# Fitting a nanobody to an acidic site on a DUF7344 protein

An arginine stood out on this target's binding surface, a positive charge in a mostly helical site crowded with glutamates and aspartates. The target was a DUF7344 domain-containing protein from Halobacteria, and the sequence shown may be just one domain of it.

Target sequence: MSFNSPNEQKWAERWDQLFDVLSAEPRREIIISLRDAPPDQRVPLPDAAESPNQSMDSETLAIKLRHHHLPKLADVGYVHWESEPFCAQRGPNFAEAEFIVEKVFESIEEIPDSLLKNCRVLGELGADD

Starting nanobody (VHH): EVQLVESGGGVVQPGGSLRLSCAASGFLLYGYNMAWYRQAAGIERELIASITIAGKTDYVDSVKGRFTISRDNSENTMYLQMNSLRAEDTGLYYCARLTYRRMTPVYWGQGTLVTVSS

Every gain, loss or tie described here was estimated by computation rather than measured, as was every structure. Residues are numbered sequentially along each chain, not by an antibody scheme. Each round put one mutation into the working design, meaning the best variant up to that point, and was judged against it.

## CDR1 facing target Arg35 and Glu106

Round 1 tried p.Tyr32Gln in CDR1, and computed binding went down. The binder's Tyr32 had rested against target Arg35. The glutamine variant could not be placed reliably on the target, so its contacts were unknown. An aromatic ring offers arginine a broad, flat surface, and losing that surface was a plausible cause. Tyr32 stayed.

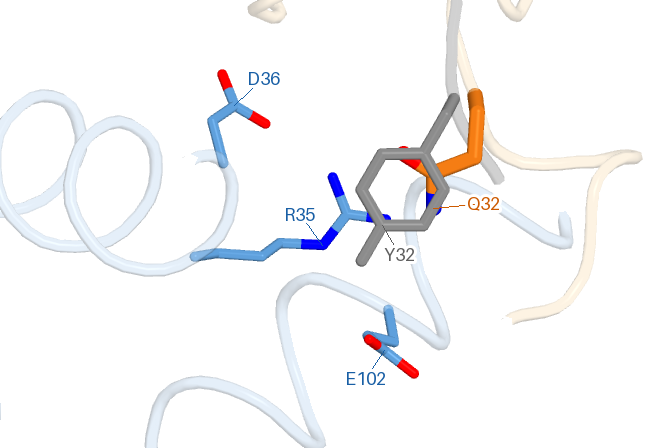
The p.Tyr32Gln variant laid onto the earlier design's pose, with the old side chain in gray, the new one in orange, and target Arg35, Asp36 and Glu102 in blue. The close-ups each come from a single predicted structure, whose polar contacts are dashed; the text follows the consensus of the predictions, so the two can differ.

With p.Leu28Thr in round 2, the nanobody was expected to be a stronger binder. Leucine at this CDR1 position had only grazed target Glu106, whereas threonine sat against it and formed a hydrogen bond. A hydroxyl suits a carboxylate better than a hydrocarbon does, which probably explained the gain. Elsewhere, binder Tyr30 lost its packing against Glu106, and binder Arg101 lost a hydrogen bond to the backbone of target Glu50. Thr28 was carried forward.

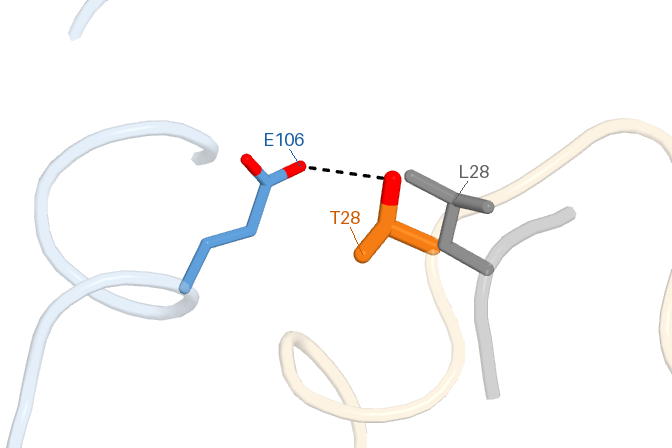
The p.Leu28Thr mutation beside target Glu106.

## CDR3 along target Asp47, Pro38 and Ile32

Round 3 made p.Arg102Lys in CDR3, and computed binding went up. Both side chains formed a salt bridge with target Asp47, so the contacts did not explain the difference. Lysine's compact charged tip may simply have fitted the spot more easily. Lys102 joined the working design.

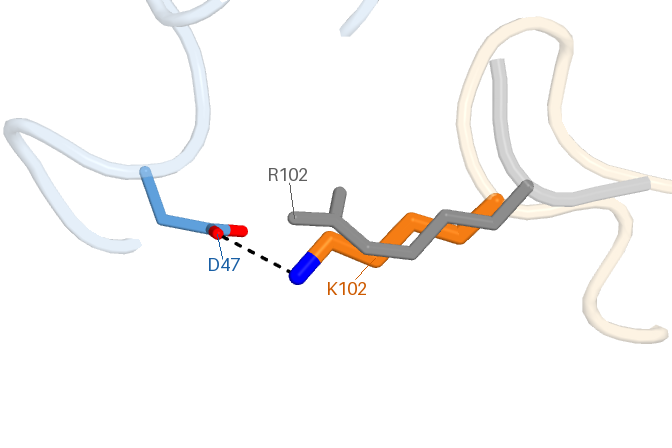
The p.Arg102Lys mutation with target Asp47.

In round 4, p.Tyr107Thr sent computed binding sharply down. The binder's Tyr107, at the end of CDR3, had lain against Pro38 in a target loop, while threonine made no lasting contact with the target. Aromatic rings pair well with proline, and threonine was probably too short to reach it. A hydrogen bond that binder Tyr32 had been making to target Arg35 also disappeared. The working design kept Tyr107.

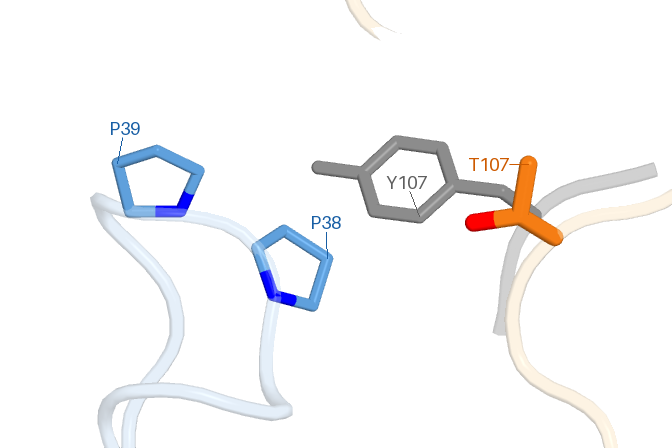
The p.Tyr107Thr mutation near target Pro38 and Pro39.

The round 5 variant, p.Tyr100Trp, was expected to be a weaker binder. In the middle of CDR3, Tyr100 had nestled against target Ile32 and Phe105 while its backbone hydrogen-bonded to target Asp36. Tryptophan preserved all of this and touched target Val121 as well, so the contacts gave no clear reason for the drop. The larger ring may have been awkward to accommodate, and the mutation was set aside.

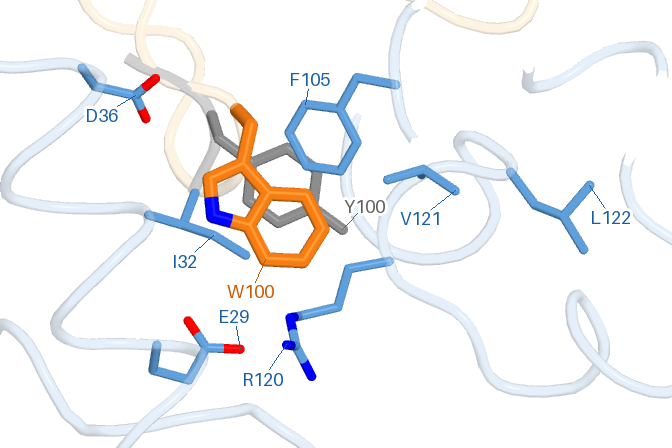
The p.Tyr100Trp mutation among target residues including Ile32, Asp36, Phe105 and Val121.

## CDR1 between target Arg35 and Glu102

Round 6 introduced p.Tyr32Glu, and computed binding went down steeply. In the working design, binder Tyr32 lay against target Arg35 and hydrogen-bonded to both Arg35 and target Glu102. Glutamate might look like a natural partner for the arginine, but no dependable bound structure emerged for this variant. It presumably gave up the ring's packing while bringing a negative charge near target Glu102 and Asp36. Tyr32 was retained.

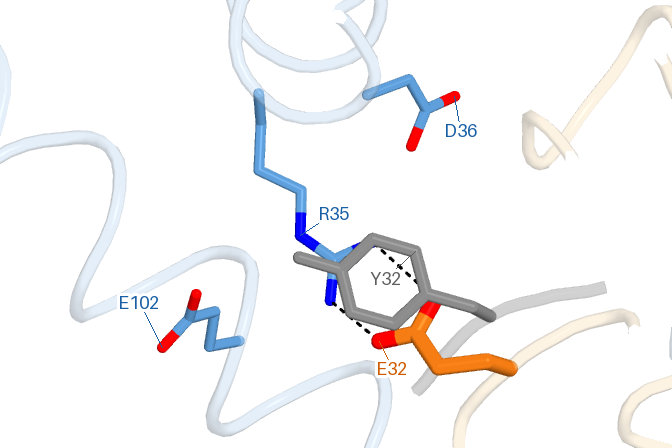
The p.Tyr32Glu mutation with target Arg35, Asp36 and Glu102.

## The middle of CDR3, by target Glu29 and Phe105

For p.Arg101His in round 7, computed binding was about unchanged. Binder Arg101 had formed a salt bridge with target Glu29 and leaned on Glu29, Ser51 and Pro52, but it also sat close to the like charge of target Arg120. Histidine hydrogen-bonded to Glu29 and still packed against it and Pro52. That polar contact, perhaps helped by less repulsion, seemed to make up for the salt bridge. With nothing gained, Arg101 remained.

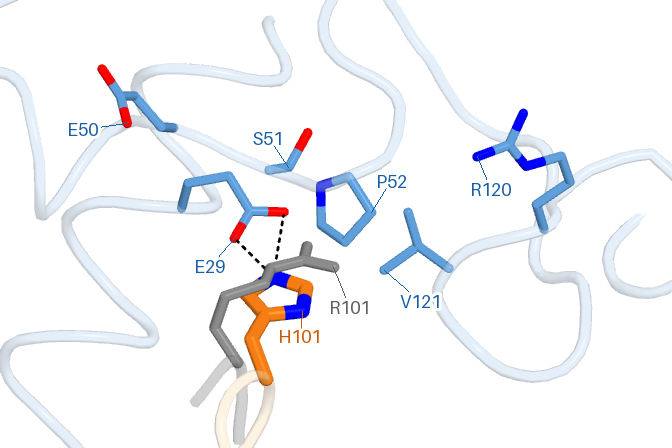
The p.Arg101His mutation near target Glu29, Ser51, Pro52 and Arg120.

Round 8 tested p.Tyr100Ile, which was expected to give a weaker binder. Like tyrosine, isoleucine contacted target Ile32 and Phe105 and held the backbone hydrogen bond to target Asp36, although binder Tyr32 lost its hydrogen bond to target Arg35. Since a larger and a smaller hydrophobic residue had both fallen short, tyrosine's particular shape or its hydroxyl probably mattered. Tyr100 stayed in place.

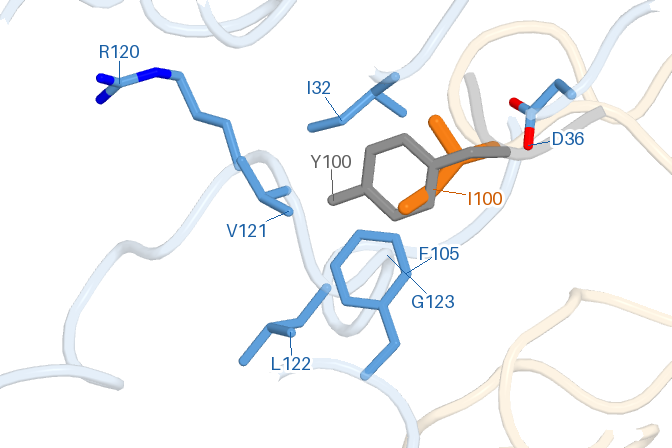
The p.Tyr100Ile mutation with target residues including Ile32, Asp36, Phe105 and Val121.

## CDR1 along target Glu106 and Glu109

Round 9 brought p.Tyr30Arg to CDR1, and computed binding went up. Tyrosine had been making only slight contact with target Phe105. Arginine lay along target Glu106 and reached target Glu109 to form a salt bridge, so a long, positive side chain appeared to suit this acidic stretch of helix. The hydrogen bond from binder Tyr32 to target Arg35 was lost here too, which suggested that its loss alone did not account for rounds 4 and 8. Arg30 entered the working design.

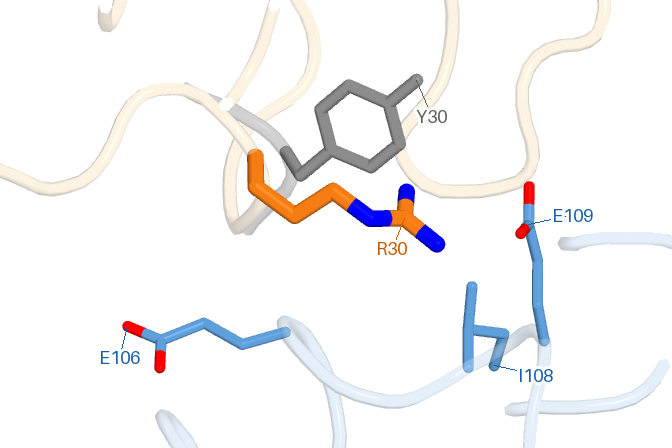
The p.Tyr30Arg mutation beside target Glu106, Ile108 and Glu109.

At the same position, p.Arg30His in round 10 left computed binding roughly level. Histidine gave up the salt bridge to target Glu109 but stayed against Glu106 and hydrogen-bonded to its backbone. The position apparently accepted more than one way of making polar contact with the helix, and a full positive charge did not seem essential. Arg30 was kept.

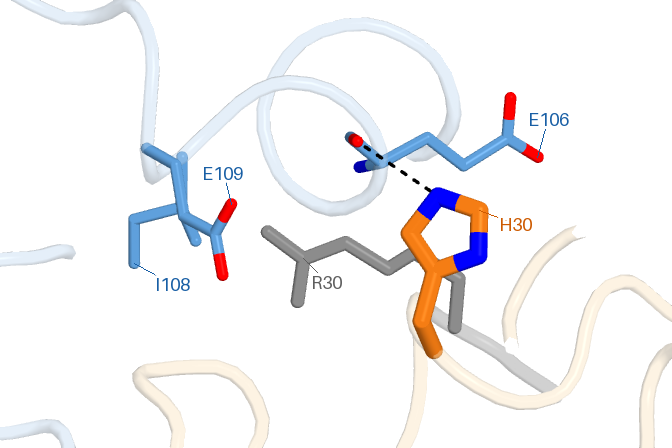
The p.Arg30His mutation with target Glu106, Ile108 and Glu109.

## CDR3 between target Glu29 and Glu124

Round 11 repeated p.Arg101His, now with Arg30 present, and computed binding again held about steady. In this model, binder Arg101 formed salt bridges with target Glu29 and Glu124. Histidine replaced them with a hydrogen bond to Glu29 and maintained the packing against Glu29 and Pro52. Taken together, the two ties suggested that this shared packing and a polar link to Glu29 counted for more than charge. The working design still carried Arg101.

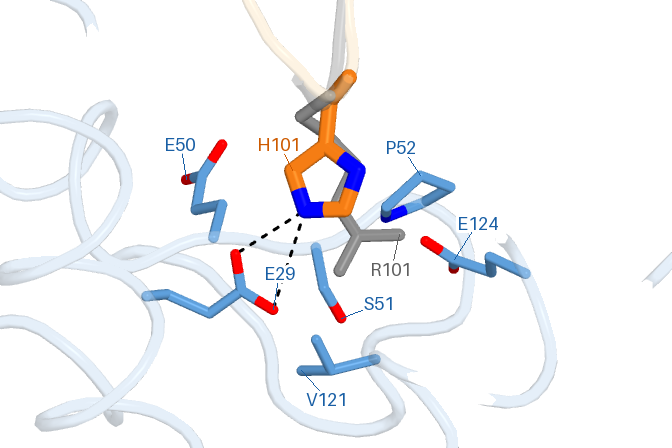
The p.Arg101His mutation near target Glu29, Pro52 and Glu124.

## The loops around target Arg35, Asp36 and Phe105

The p.Gly31Leu variant of round 12 was expected to bind about as well as the working design. The CDR1 glycine had hydrogen-bonded to target Arg35 through its backbone. Leucine did the same and added packing against target Glu102, Phe105 and Glu106. Its neighbors changed too: binder Thr28 lost its hydrogen bond and packing with Glu106, and binder Arg30 traded its salt bridge with target Glu109 for a hydrogen bond to the Glu106 backbone. The gains and losses seemed to cancel, and Gly31 stayed.

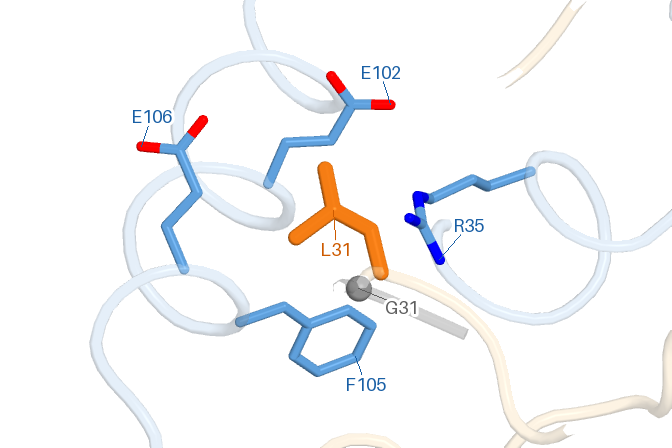
The p.Gly31Leu mutation among target Arg35, Glu102, Phe105 and Glu106.

In round 13, p.Tyr32Asn was expected to make a much weaker binder. Tyrosine had packed against target Arg35 and hydrogen-bonded to target Glu102, whereas asparagine only hydrogen-bonded to Arg35. Binder Arg97 also lost its hydrogen bond to the backbone of target Asp36. Glutamine, glutamate and asparagine had all fared worse here, implying that polarity could not replace the ring's surface and reach. The mutation was not kept.

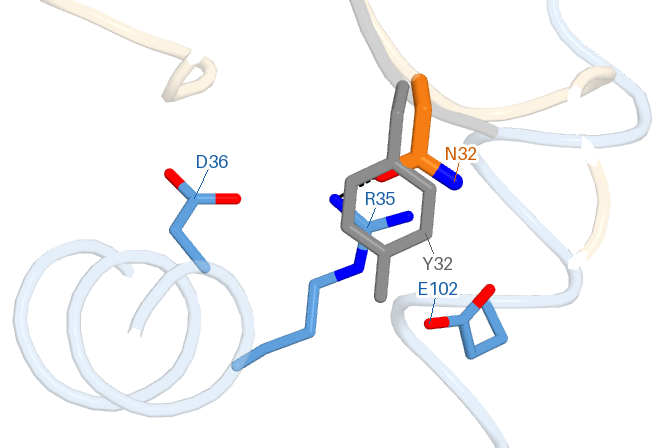
The p.Tyr32Asn mutation beside target Arg35, Asp36 and Glu102.

Round 14 placed p.Arg97Lys at the base of CDR3, and computed binding went far down. Arginine had hydrogen-bonded to the backbone of target Asp36, a residue that lysine scarcely reached. Because the charge was preserved, the loss probably reflected arginine's length and the geometry of its guanidinium group. The same swap had helped at binder position 102, so its effect depended on the setting. Arg97 was retained.

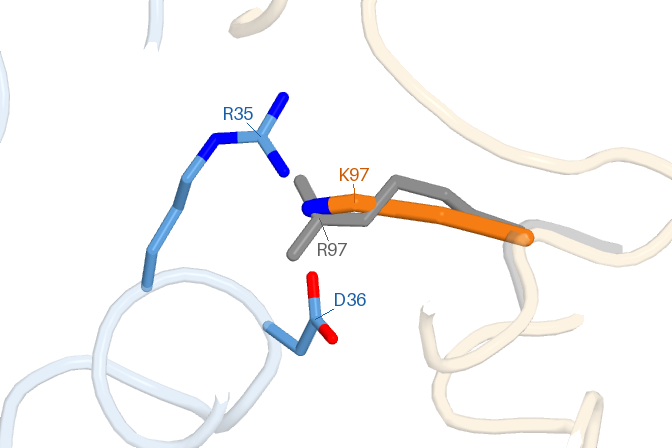
The p.Arg97Lys mutation with target Arg35 and Asp36.

With p.Ile53Tyr in CDR2, round 15 saw computed binding go down. Both residues sat against target Phe105 and Ile108, and binder Arg30 even gained a hydrogen bond to the backbone of target Glu106. The contacts left the drop unexplained, though compact isoleucine may have matched this hydrophobic patch better than a long ring with a polar tip. Ile53 remained.

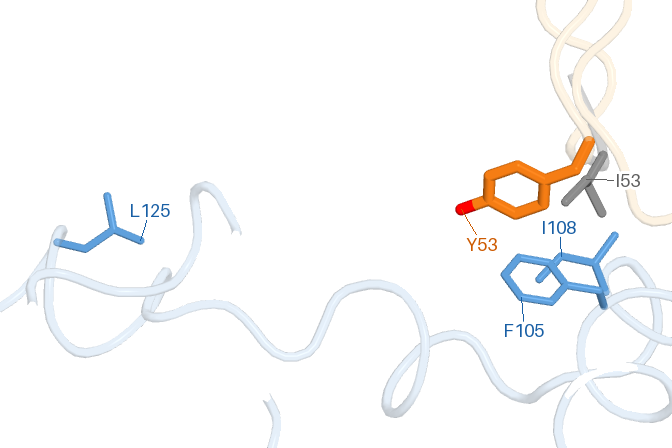
The p.Ile53Tyr mutation near target Phe105, Ile108 and Leu125.

## The interface as a whole

The best design of the series was the round 9 variant, p.Leu28Thr + p.Tyr30Arg + p.Arg102Lys. It was expected to be a much stronger binder than the starting nanobody, although its interface was predicted with only moderate confidence.

Final sequence: EVQLVESGGGVVQPGGSLRLSCAASGFTLRGYNMAWYRQAAGIERELIASITIAGKTDYVDSVKGRFTISRDNSENTMYLQMNSLRAEDTGLYYCARLTYRKMTPVYWGQGTLVTVSS

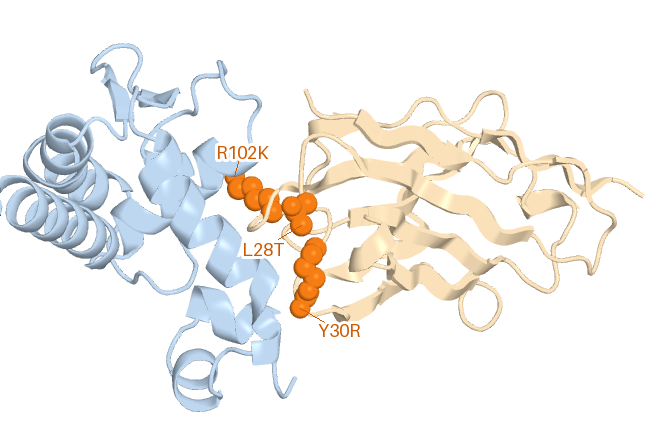
The whole final complex, with the target in pale blue, the binder in pale orange, and the side chains of p.Leu28Thr + p.Tyr30Arg + p.Arg102Lys as orange spheres.

The predictions depended most on three binder residues: Tyr32 against target Arg35, Arg97 reaching the backbone of target Asp36, and Tyr107 against target Pro38. Over the target's hydrophobic Ile32, Phe105 and Ile108, they favored tyrosine at binder position 100 and isoleucine at 53.

Toward the target's acidic residues, they favored hydrogen-bond donors or positive charges on the binder: threonine at 28 for Glu106, arginine or histidine at 30 for the helix bearing Glu106 and Glu109, and lysine at 102 for Asp47. Binder position 101 accepted arginine or histidine, and position 31 accepted glycine or leucine.

The changes to avoid, by these predictions, were smaller polar or acidic residues at 32, threonine at 107, lysine at 97, tryptophan or isoleucine at 100, and tyrosine at 53.